The antibody Fv considered here covers a patch of β-strands and adjoining loops on large ribosomal subunit protein uL14c from Gnetum parvifolium, where isoleucine and methionine side chains lie among charged and polar ones. All structures and binding effects described here are computed, not measured.

Target sequence: MIQSQTFLNIADNSGARKIMCIRVVGTTYQKYAYIGDIIIAIIKEVVPNTKMEKSEIVRAVVIRTSKEFQRDDGMRIRSDDNAAIIIDQKGNPKGTRVFGPVLQELRQWNFTKIISLAPEVL

Starting design: VH: EVQLVQSGAEVKKPGSSVKVSCKASGYTFSDGTVSWVRQAPGQGLEWMGEISPLYGTTYYAQKFQGRVTITADESTSTAYMELSSLRSEDTAVYYCARSELYQPTLDYWGQGTLVTVSS VL: NFMLTQPHSVSESPGKTVTISCTRSSGSFENSLAQWYQQRPGSAPTTVIYRNDKRPSGVPDRFSGSIDSSSNSASLTISGLKTEDEADYYCQSYDYSISVSVFGGGTKLTVL

Folding the sequences together gives this model.
Amino acid sequence: MIQSQTFLNIADNSGARKIMCIRVVGTTYQKYAYIGDIIIAIIKEVVPNTKMEKSEIVRAVVIRTSKEFQRDDGMRIRSDDNAAIIIDQKGNPKGTRVFGPVLQELRQWNFTKIISLAPEVL
Amino acid sequence: EVQLVQSGAEVKKPGSSVKVSCKASGYTFSDGTVSWVRQAPGQGLEWMGEISPLYGTTYYAQKFQGRVTITADESTSTAYMELSSLRSEDTAVYYCARSELYQPTLDYWGQGTLVTVSS
Amino acid sequence: NFMLTQPHSVSESPGKTVTISCTRSSGSFENSLAQWYQQRPGSAPTTVIYRNDKRPSGVPDRFSGSIDSSSNSASLTISGLKTEDEADYYCQSYDYSISVSVFGGGTKLTVL
């Protein structure tokens, strides 16, 4: 489960490498974030020679979790990691590439730009 | 240049309310959060609450919950703080301050508004 | 939900170094970040340190900030003290879980 103090890998080329969740953005002060949820996070690691800074606070969309997700057809999906994509206020990716697979459900949650940048949609 | 200009000093009676304005300029108003911080004479800084004009969301310190209302008018780039049921302990300088969205830092401050509550 | 504790006052001579501490009662500065503000008499506060150790443009590099996770404290260090550094200094941190900001009680710096 993703909550405050959970570490996530950044799966884009924004310049951030790892983040720590500090708040889940939700309609009811939601404690746990799932795939497609937006989090507020603090950057813990950056790639060399980037304009992103350690300790910078960012918005991110959770795209993979180690917690199992069940689809309407009964398929169960989980990842070896917790991963997120850095986004702006309007939900647009900051990076130009997404690393690793994303779920097709992101399309119905209005993250079609993330899907278009991903190498594989499951 | 970011500037926050507040309304002038006020003298109020106990039990009344006060509404302080904070006009912002030099940035896109919806790109920042406006906080209200007060300072009683000889005392420290006390955070009262904040508004994000982009989302219209407000958060209040528990001490002021139910007495403070923070609003914003994006068309005039102005934030407001209204404090009701005034007491003599509410005599203070009231500051507005800005942060960038999601950032914890109050990077620009208004000049302060003295509110005096006396019987 | 947490408190920030600062010494009431500190003093030091011009040209020397002073450190002002700020201890957080619960939670971590790494998760909530520390800010430092300078307030001169009759003036609004101004930021001297943000996000633990960053200086805004225009703040001299003799101002520095740090955190110590083992004591859960933040520190403001002013080297090469000048008489114009005489002011009140406040630490501040934010609790993102409940969206509240907390100020320390303030420290009066006297430059003797």

Numbering is sequential along each chain and follows no antibody scheme. Binder residues are labelled heavy-chain or light-chain, and all others belong to the target. Each trial is compared with the baseline, the best design up to that point.

## Trial 1

Light-chain Asn31→Tyr in CDR-L1 and light-chain Tyr96→Phe in CDR-L3 replace residues that rest against Met20 and Ile22, respectively. The pair is predicted to weaken the interaction and is dropped. The model cannot place this variant reliably, so contacts offer no explanation.

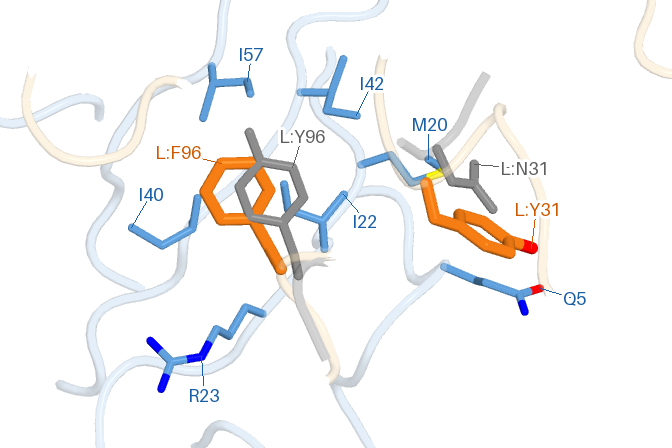
Light-chain Tyr96→Phe and Asn31→Tyr near Met20 and Ile22, with old side chains gray, new ones orange and target residues blue. Dashes in these pictures mark polar contacts in a single prediction; the discussion ignores those that don't recur across predictions.

## Trial 2

Light-chain Asn31→Tyr, at the Met20 contact, now accompanies light-chain Leu33→Asn, whose leucine lies against Ile42 and Ile57. The computed result is a probable loss in affinity, and the baseline stands. No dependable pose emerges, though removing leucine from two isoleucines may sacrifice hydrophobic contact.

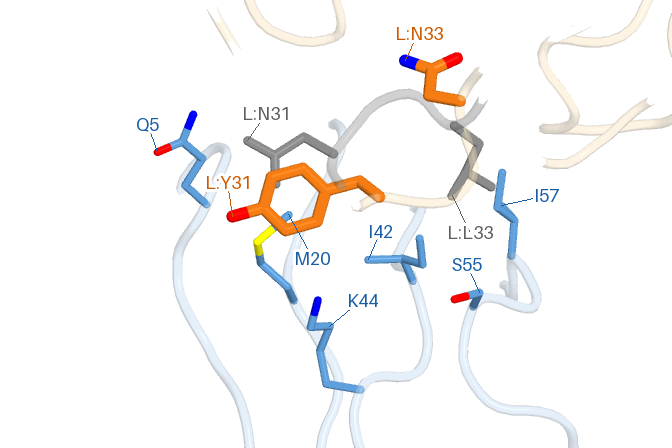
Light-chain Asn31→Tyr and Leu33→Asn with Met20, Ile42 and Ile57.

## Trial 3

Heavy-chain Tyr102→Met changes a CDR-H3 residue touching Ile40, while light-chain Arg51→Asn changes a CDR-L2 residue that forms a salt bridge with Glu53 and leans on Glu56. Predicted binding improves, and this design becomes the baseline.

The methionine meets Arg23 and Val25, and its backbone hydrogen-bonds to Arg23. The asparagine only grazes Ser55 and Ile57, but light-chain Lys54 takes up Glu53 and light-chain Tyr94 engages Arg23. A flexible methionine may let the loops settle around Arg23, although neither substitution is tested alone.

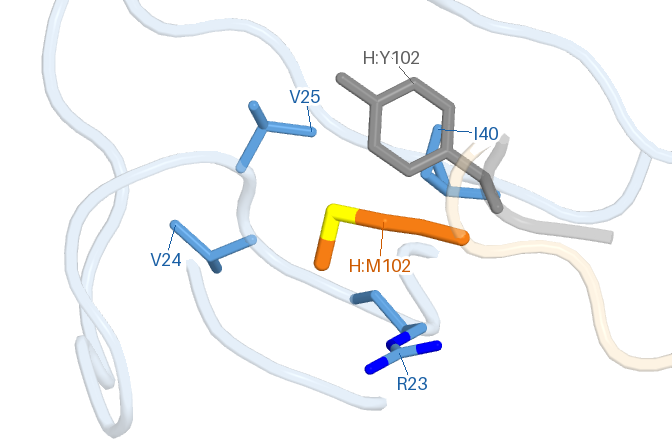
Heavy-chain Tyr102→Met near Arg23, Val25 and Ile40, with the old binder laid onto the new pose.

## Trial 4

Heavy-chain Met102→Tyr and light-chain Asn51→Arg reverse those changes, at the Arg23 and Val25 contact and beside Ser55 and Ile57, while light-chain Tyr96→Phe alters the Ile22 contact. Predicted affinity is severely compromised, and the set is discarded. No reliable pose is found. Since this is simply the starting design minus the hydroxyl of light-chain Tyr96, that group may help define the binding mode.

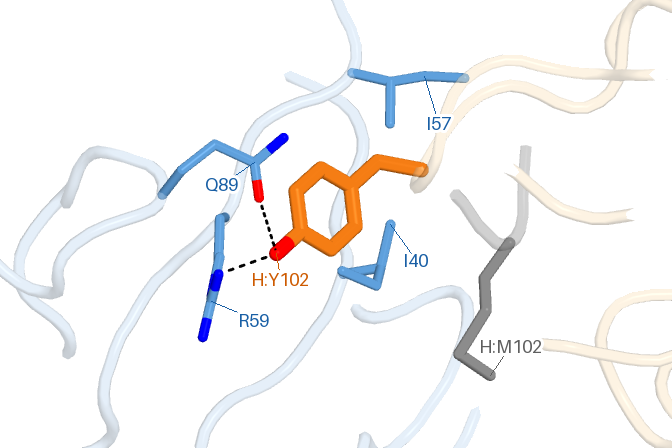
Heavy-chain Met102→Tyr with Ile40, Ile57, Arg59 and Gln89, the old binder superposed on the new pose.

## Trial 5

Heavy-chain Asp107→Glu lengthens a CDR-H3 residue with no stable target contact, and light-chain Asn51→Arg replaces one that brushes Ser55 and Ile57. Their modelled effect is to strengthen binding, and both are carried forward.

The arginine hydrogen-bonds to the Ser55 backbone and lies along Glu56 and Ile57, while the glutamate still finds no steady partner. The arginine's reach is a plausible cause, but an indirect contribution from the glutamate cannot be excluded.

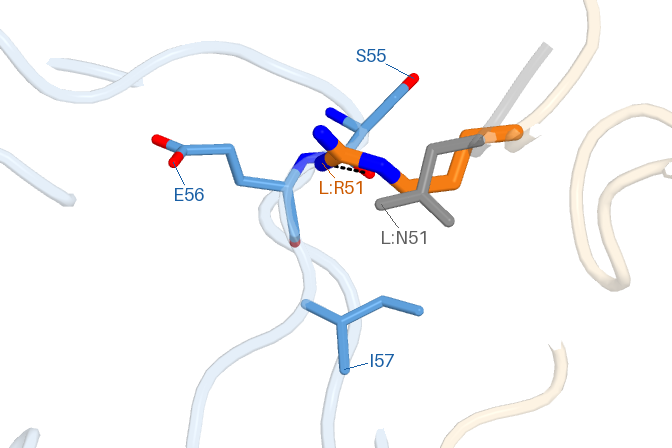
Light-chain Asn51→Arg beside Ser55, Glu56 and Ile57.

## Trial 6

Heavy-chain Met102→Tyr and light-chain Tyr96→Phe alter the contacts with Arg23 and Ile22, and heavy-chain Thr105→Phe changes a residue with no lasting contact. Together they are expected to weaken the interaction, and none is kept.

The tyrosine spans Arg23, Val25 and Ile40 but lacks the backbone bond to Arg23. Light-chain Phe96 touches Ile22 and Ile42 and bonds through its backbone to Ser4, while heavy-chain Phe105 remains unengaged. Packing against Thr28 and Gln89 is lost elsewhere, suggesting an unfavorable shift of the binder.

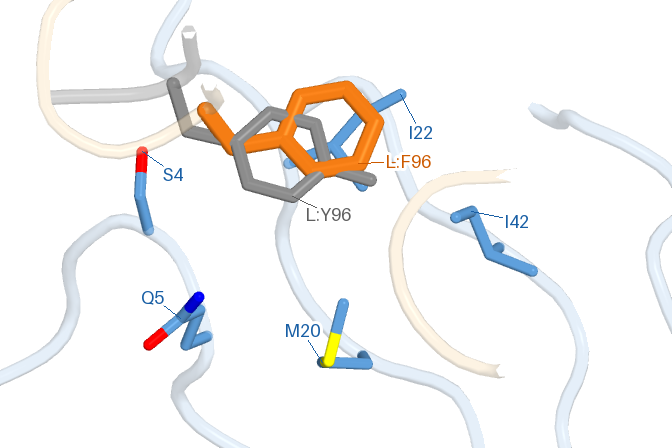
Light-chain Tyr96→Phe with Ser4, Ile22 and Ile42.

## Trial 7

Heavy-chain Leu101→Tyr and heavy-chain Gln103→Phe put rings into CDR-H3, where the leucine skims Ile40 and Arg59 and the glutamine rests on Ile57. The prediction is a probable loss in affinity, so the baseline is retained. Both rings reach Ile57, and the phenylalanine adds Ile22. CDR-H2 loses packing on Thr28, however, so the extra bulk may be accommodated at that loop's expense.

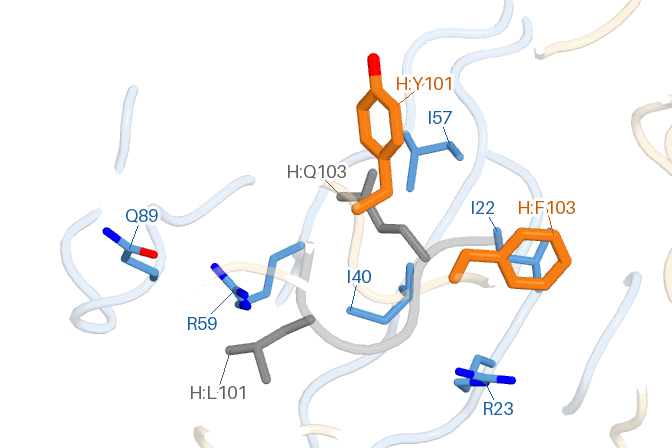
Heavy-chain Gln103→Phe and Leu101→Tyr among Ile22, Ile40 and Ile57.

## Trial 8

Heavy-chain Thr57→His replaces a CDR-H2 residue lying against Thr27 and Thr28, and heavy-chain Gln103→Ile alters an Ile57 contact. Computed binding worsens sharply, and both are set aside. The pose is too uncertain to show which substitution is responsible, or why.

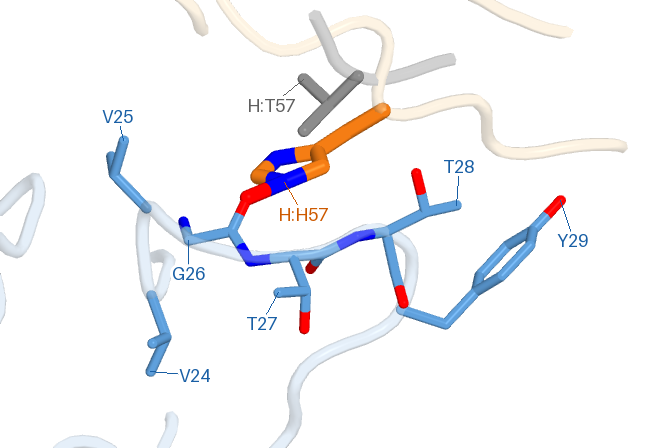
Heavy-chain Thr57→His beside the target segment from Val24 to Tyr29.

## Trial 9

Heavy-chain Tyr59→His changes a CDR-H2 residue that covers Thr28 and Tyr29 and bonds to the latter's backbone, while light-chain Tyr96→Met changes the Ile22 contact. Predicted affinity is compromised, leaving the baseline in place.

The histidine stays against Tyr29 and bonds to Arg23. The methionine touches Ser4, Met20 and Ile22, with a backbone bond to Ser4. These gains may not repay the lost Thr28 packing and Tyr29 backbone bond, or the separation of heavy-chain Pro104 from Ile57.

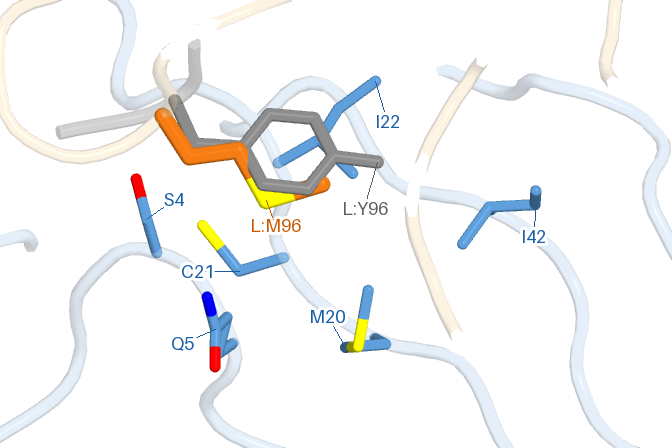
Light-chain Tyr96→Met with Ser4, Met20 and Ile22.

## Trial 10

Heavy-chain Asp31→Asn alters the CDR-H1 contact with Gln89, heavy-chain Gln103→Asn shortens a residue on Ile57, and light-chain Leu33→His replaces one on Ile42 and Ile57. In the model they strengthen binding, and all three enter the baseline.

Heavy-chain Asn31 adds a hydrogen bond to Gln89, whereas heavy-chain Asn103 scarcely reaches Ile57. The histidine keeps both isoleucines and adds Ser55, plausibly because a polar ring suits this hydrophobic border. Light-chain Arg51 gains bonds to Glu53 and Ser55, and the light-chain Glu30 backbone bonds to Lys44. This polar network may outweigh the loss of the backbone bond from heavy-chain Met102 to Arg23, though no single substitution can be credited.

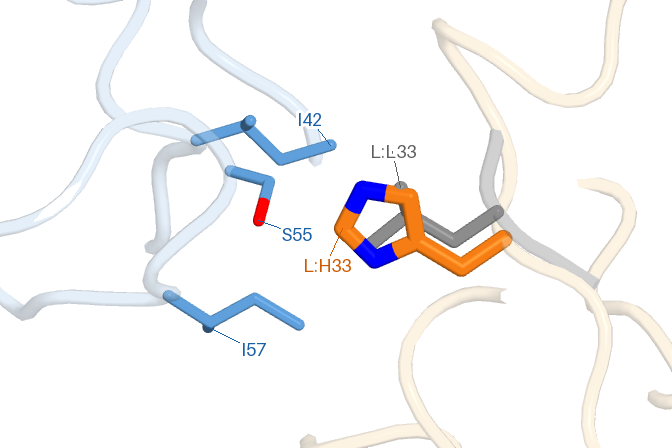
Light-chain Leu33→His with Ile42, Ser55 and Ile57.

## Trial 11

Heavy-chain Met102→Tyr replaces a side chain on Arg23 and Ile40, and light-chain Tyr96→Phe one on Ile22 and Arg23. The pair is predicted to weaken the interaction greatly and is not retained. The tyrosine adds Val25, while the phenylalanine leaves Arg23 for Ile42 and a backbone bond to Ser4. Packing on Thr28 and Gln89 again suffers, consistent with the shift suggested in trial 6.

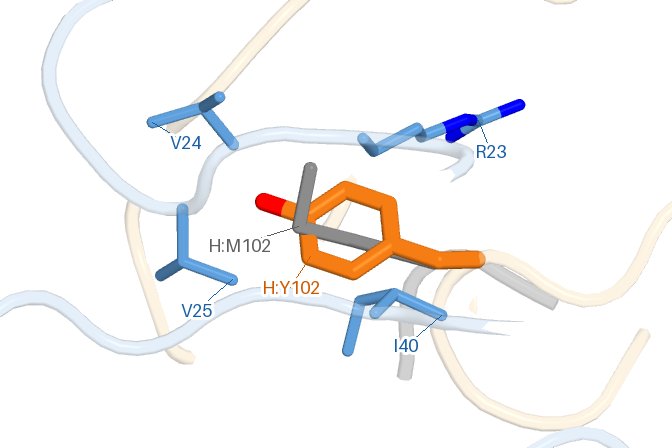
Heavy-chain Met102→Tyr against Arg23, Val25 and Ile40.

## Trial 12

Light-chain Lys54→Tyr replaces a salt-bridge partner of Glu53, and light-chain Tyr94→Trp a ring that both touches and hydrogen-bonds to Arg23. The computation points to a large loss in affinity, and the baseline stands. No trustworthy pose is available, but giving up the positive charge and the hydroxyl may undo both polar links.

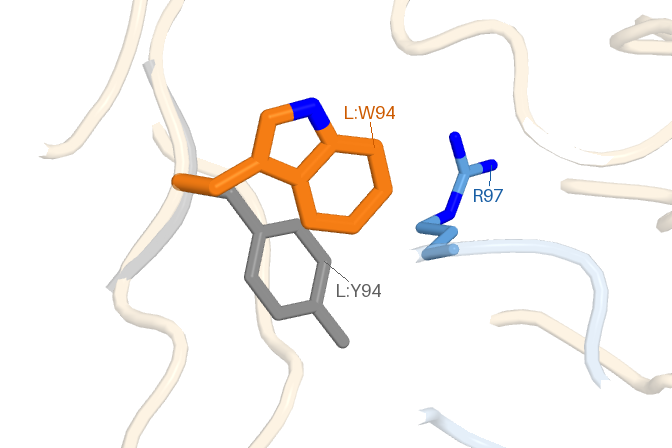
Light-chain Tyr94→Trp near Arg97, with the old binder overlaid on the new pose.

## Trial 13

Heavy-chain Thr58→Ile is combined with light-chain Asn31→Glu and light-chain Arg51→Gln. The threonine's backbone bonds to Thr28, the asparagine touches Met20 and bonds to Lys44, and the arginine engages Glu53 through Glu56. Modelled binding worsens markedly, and all three are dropped.

The isoleucine preserves the backbone bond, and the glutamate keeps Met20 but trades Lys44 for Gln5. The glutamine merely rests on Ile57. Being shorter and neutral, it does not reproduce the arginine's network, which is a likely part of the cost.

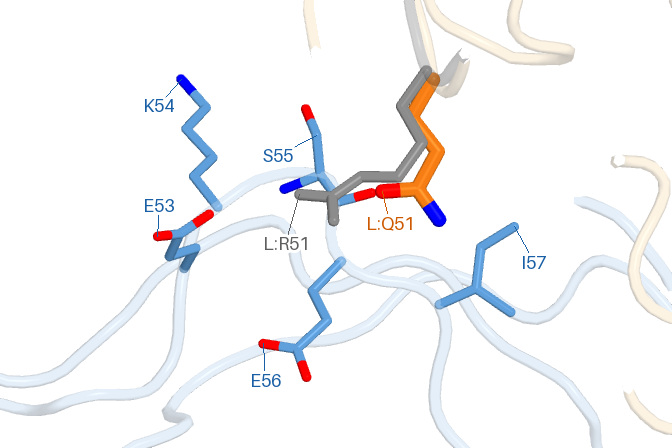
Light-chain Arg51→Gln beside the target segment from Glu53 to Ile57.

## Trial 14

Light-chain Asn31→Tyr changes the partner of Met20 and Lys44, and light-chain His33→Asn that of Ile42, Ser55 and Ile57. Expected affinity is heavily compromised, and neither is kept. The tyrosine retains Met20 without the Lys44 bond, while the new asparagine bonds to the Ser55 backbone but leaves both isoleucines. One hydrogen bond seems a poor exchange for those contacts.

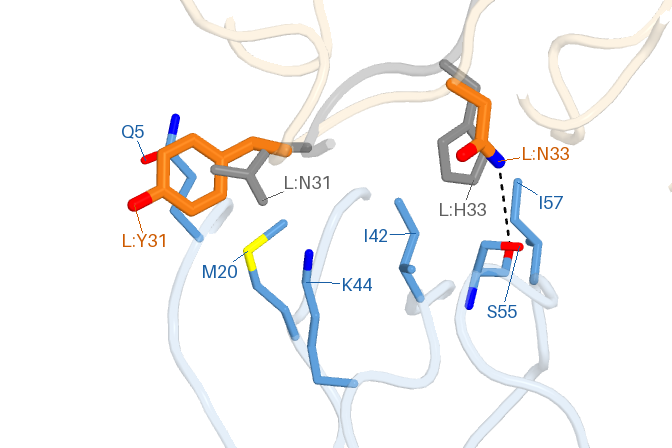
Light-chain Asn31→Tyr and His33→Asn with Met20, Ile42, Lys44, Ser55 and Ile57.

## Trial 15

Heavy-chain Met102→Tyr, at the Arg23 and Ile40 contact, is paired with heavy-chain Asn103→Glu, at the fringe of Ile57. Their computed effect is to weaken binding substantially, so the baseline is unchanged. The tyrosine gains Val25 and a backbone bond to Arg23, and the glutamate settles on Ile57. These local gains do not explain the result; the cost may lie elsewhere, as light-chain Arg51 loses its salt bridge with Glu53.

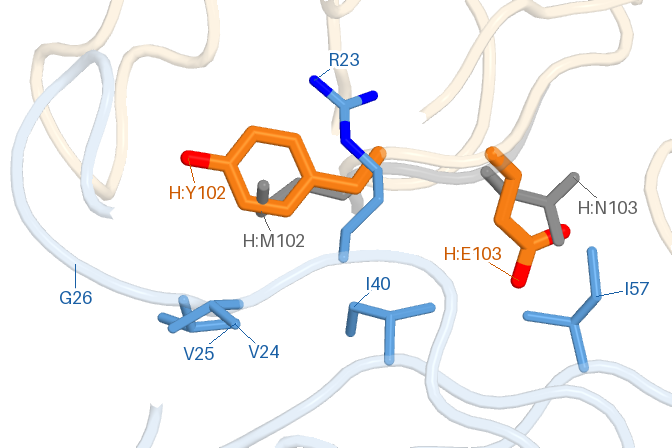
Heavy-chain Met102→Tyr and Asn103→Glu with Arg23, Val25, Ile40 and Ile57.

## Trial 16

Heavy-chain Met102→Gln puts an amide at the Arg23 and Ile40 contact, and light-chain Arg51→His shortens the residue spanning Glu53 to Glu56. They are predicted to weaken the interaction severely and are discarded. With the pose unresolved, reduced hydrophobic contact and a lost salt bridge are only conjectures.

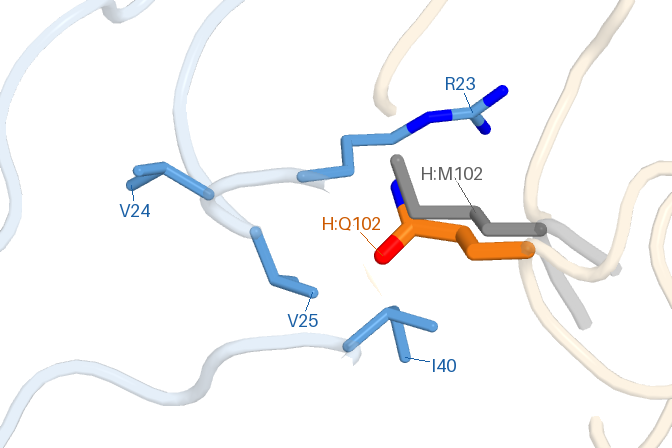
Heavy-chain Met102→Gln near Arg23, Val25 and Ile40.

## Trial 17

Heavy-chain Thr58→Tyr, whose threonine bonds through its backbone to Thr28, joins heavy-chain Met102→Tyr at Arg23 and Ile40 and light-chain Tyr96→Leu at Ile22 and Arg23. The prediction is a large loss in affinity, and none is carried forward.

The new tyrosines add packing on Thr28 and Val25, respectively, and the leucine keeps Ile22 but exchanges Arg23 for Ser4 and Gln5. Heavy-chain Tyr59 loses its Thr28 contact and Tyr29 backbone bond, so disruption of CDR-H2 may again contribute.

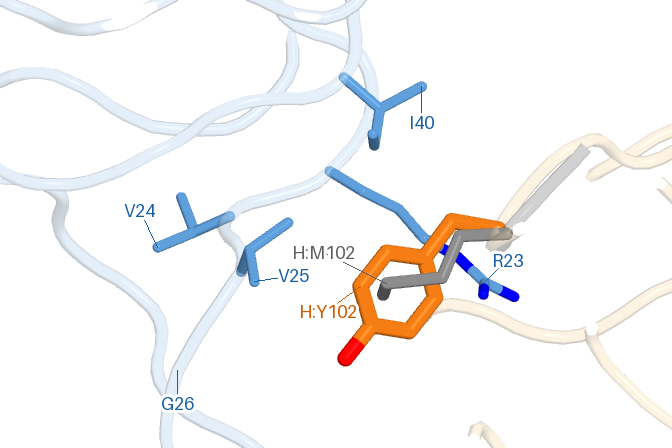
Heavy-chain Met102→Tyr with Arg23, Val25, Gly26 and Ile40.

## The resulting design

The best design is that of trial 10, predicted to bind far better than the start. It carries heavy-chain Asp31→Asn, Tyr102→Met, Gln103→Asn and Asp107→Glu, together with light-chain Leu33→His.

Final design: VH: EVQLVQSGAEVKKPGSSVKVSCKASGYTFSNGTVSWVRQAPGQGLEWMGEISPLYGTTYYAQKFQGRVTITADESTSTAYMELSSLRSEDTAVYYCARSELMNPTLEYWGQGTLVTVSS VL: NFMLTQPHSVSESPGKTVTISCTRSSGSFENSHAQWYQQRPGSAPTTVIYRNDKRPSGVPDRFSGSIDSSSNSASLTISGLKTEDEADYYCQSYDYSISVSVFGGGTKLTVL

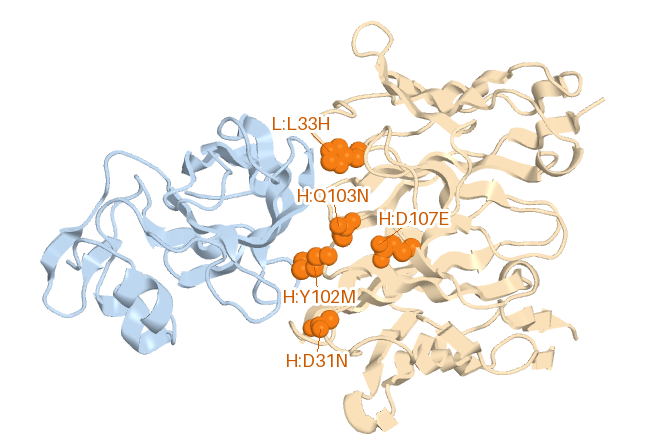
The final complex, with the target pale blue, the binder pale orange and side chains that differ from the start as orange spheres.

## What the target asks of a binder

The predictions favor moderately sized side chains over the target's isoleucines, surrounded by specific polar contacts. Because substitutions come in groups, the preference at each position remains an inference.

Around Arg23, the favored arrangement combines flexible, hydrophobic heavy-chain Met102, a salt bridge from heavy-chain Glu50, and the phenolic rings of light-chain Tyr94 and Tyr96, the latter also covering Ile22. Light-chain His33 covers Ile42 and shares Ile57 with heavy-chain Pro104. Glu53 is best met by long, positive side chains at light-chain positions 51 and 54. Small amides suit position 31 of both binder chains, the heavy-chain one bonding to Gln89 and the light-chain one to Lys44. Heavy-chain residues 57 to 60 hold the Thr27 to Tyr29 loop through backbone bonds and the packing of a threonine and a tyrosine.

The predictions disfavor combinations that add aromatic bulk to CDR-H3, replace light-chain Tyr96 or light-chain Asn31, or put asparagine at light-chain position 33. They also disfavor new local contacts that come at the expense of packing on Thr28 and Gln89 or the salt bridges to Glu53.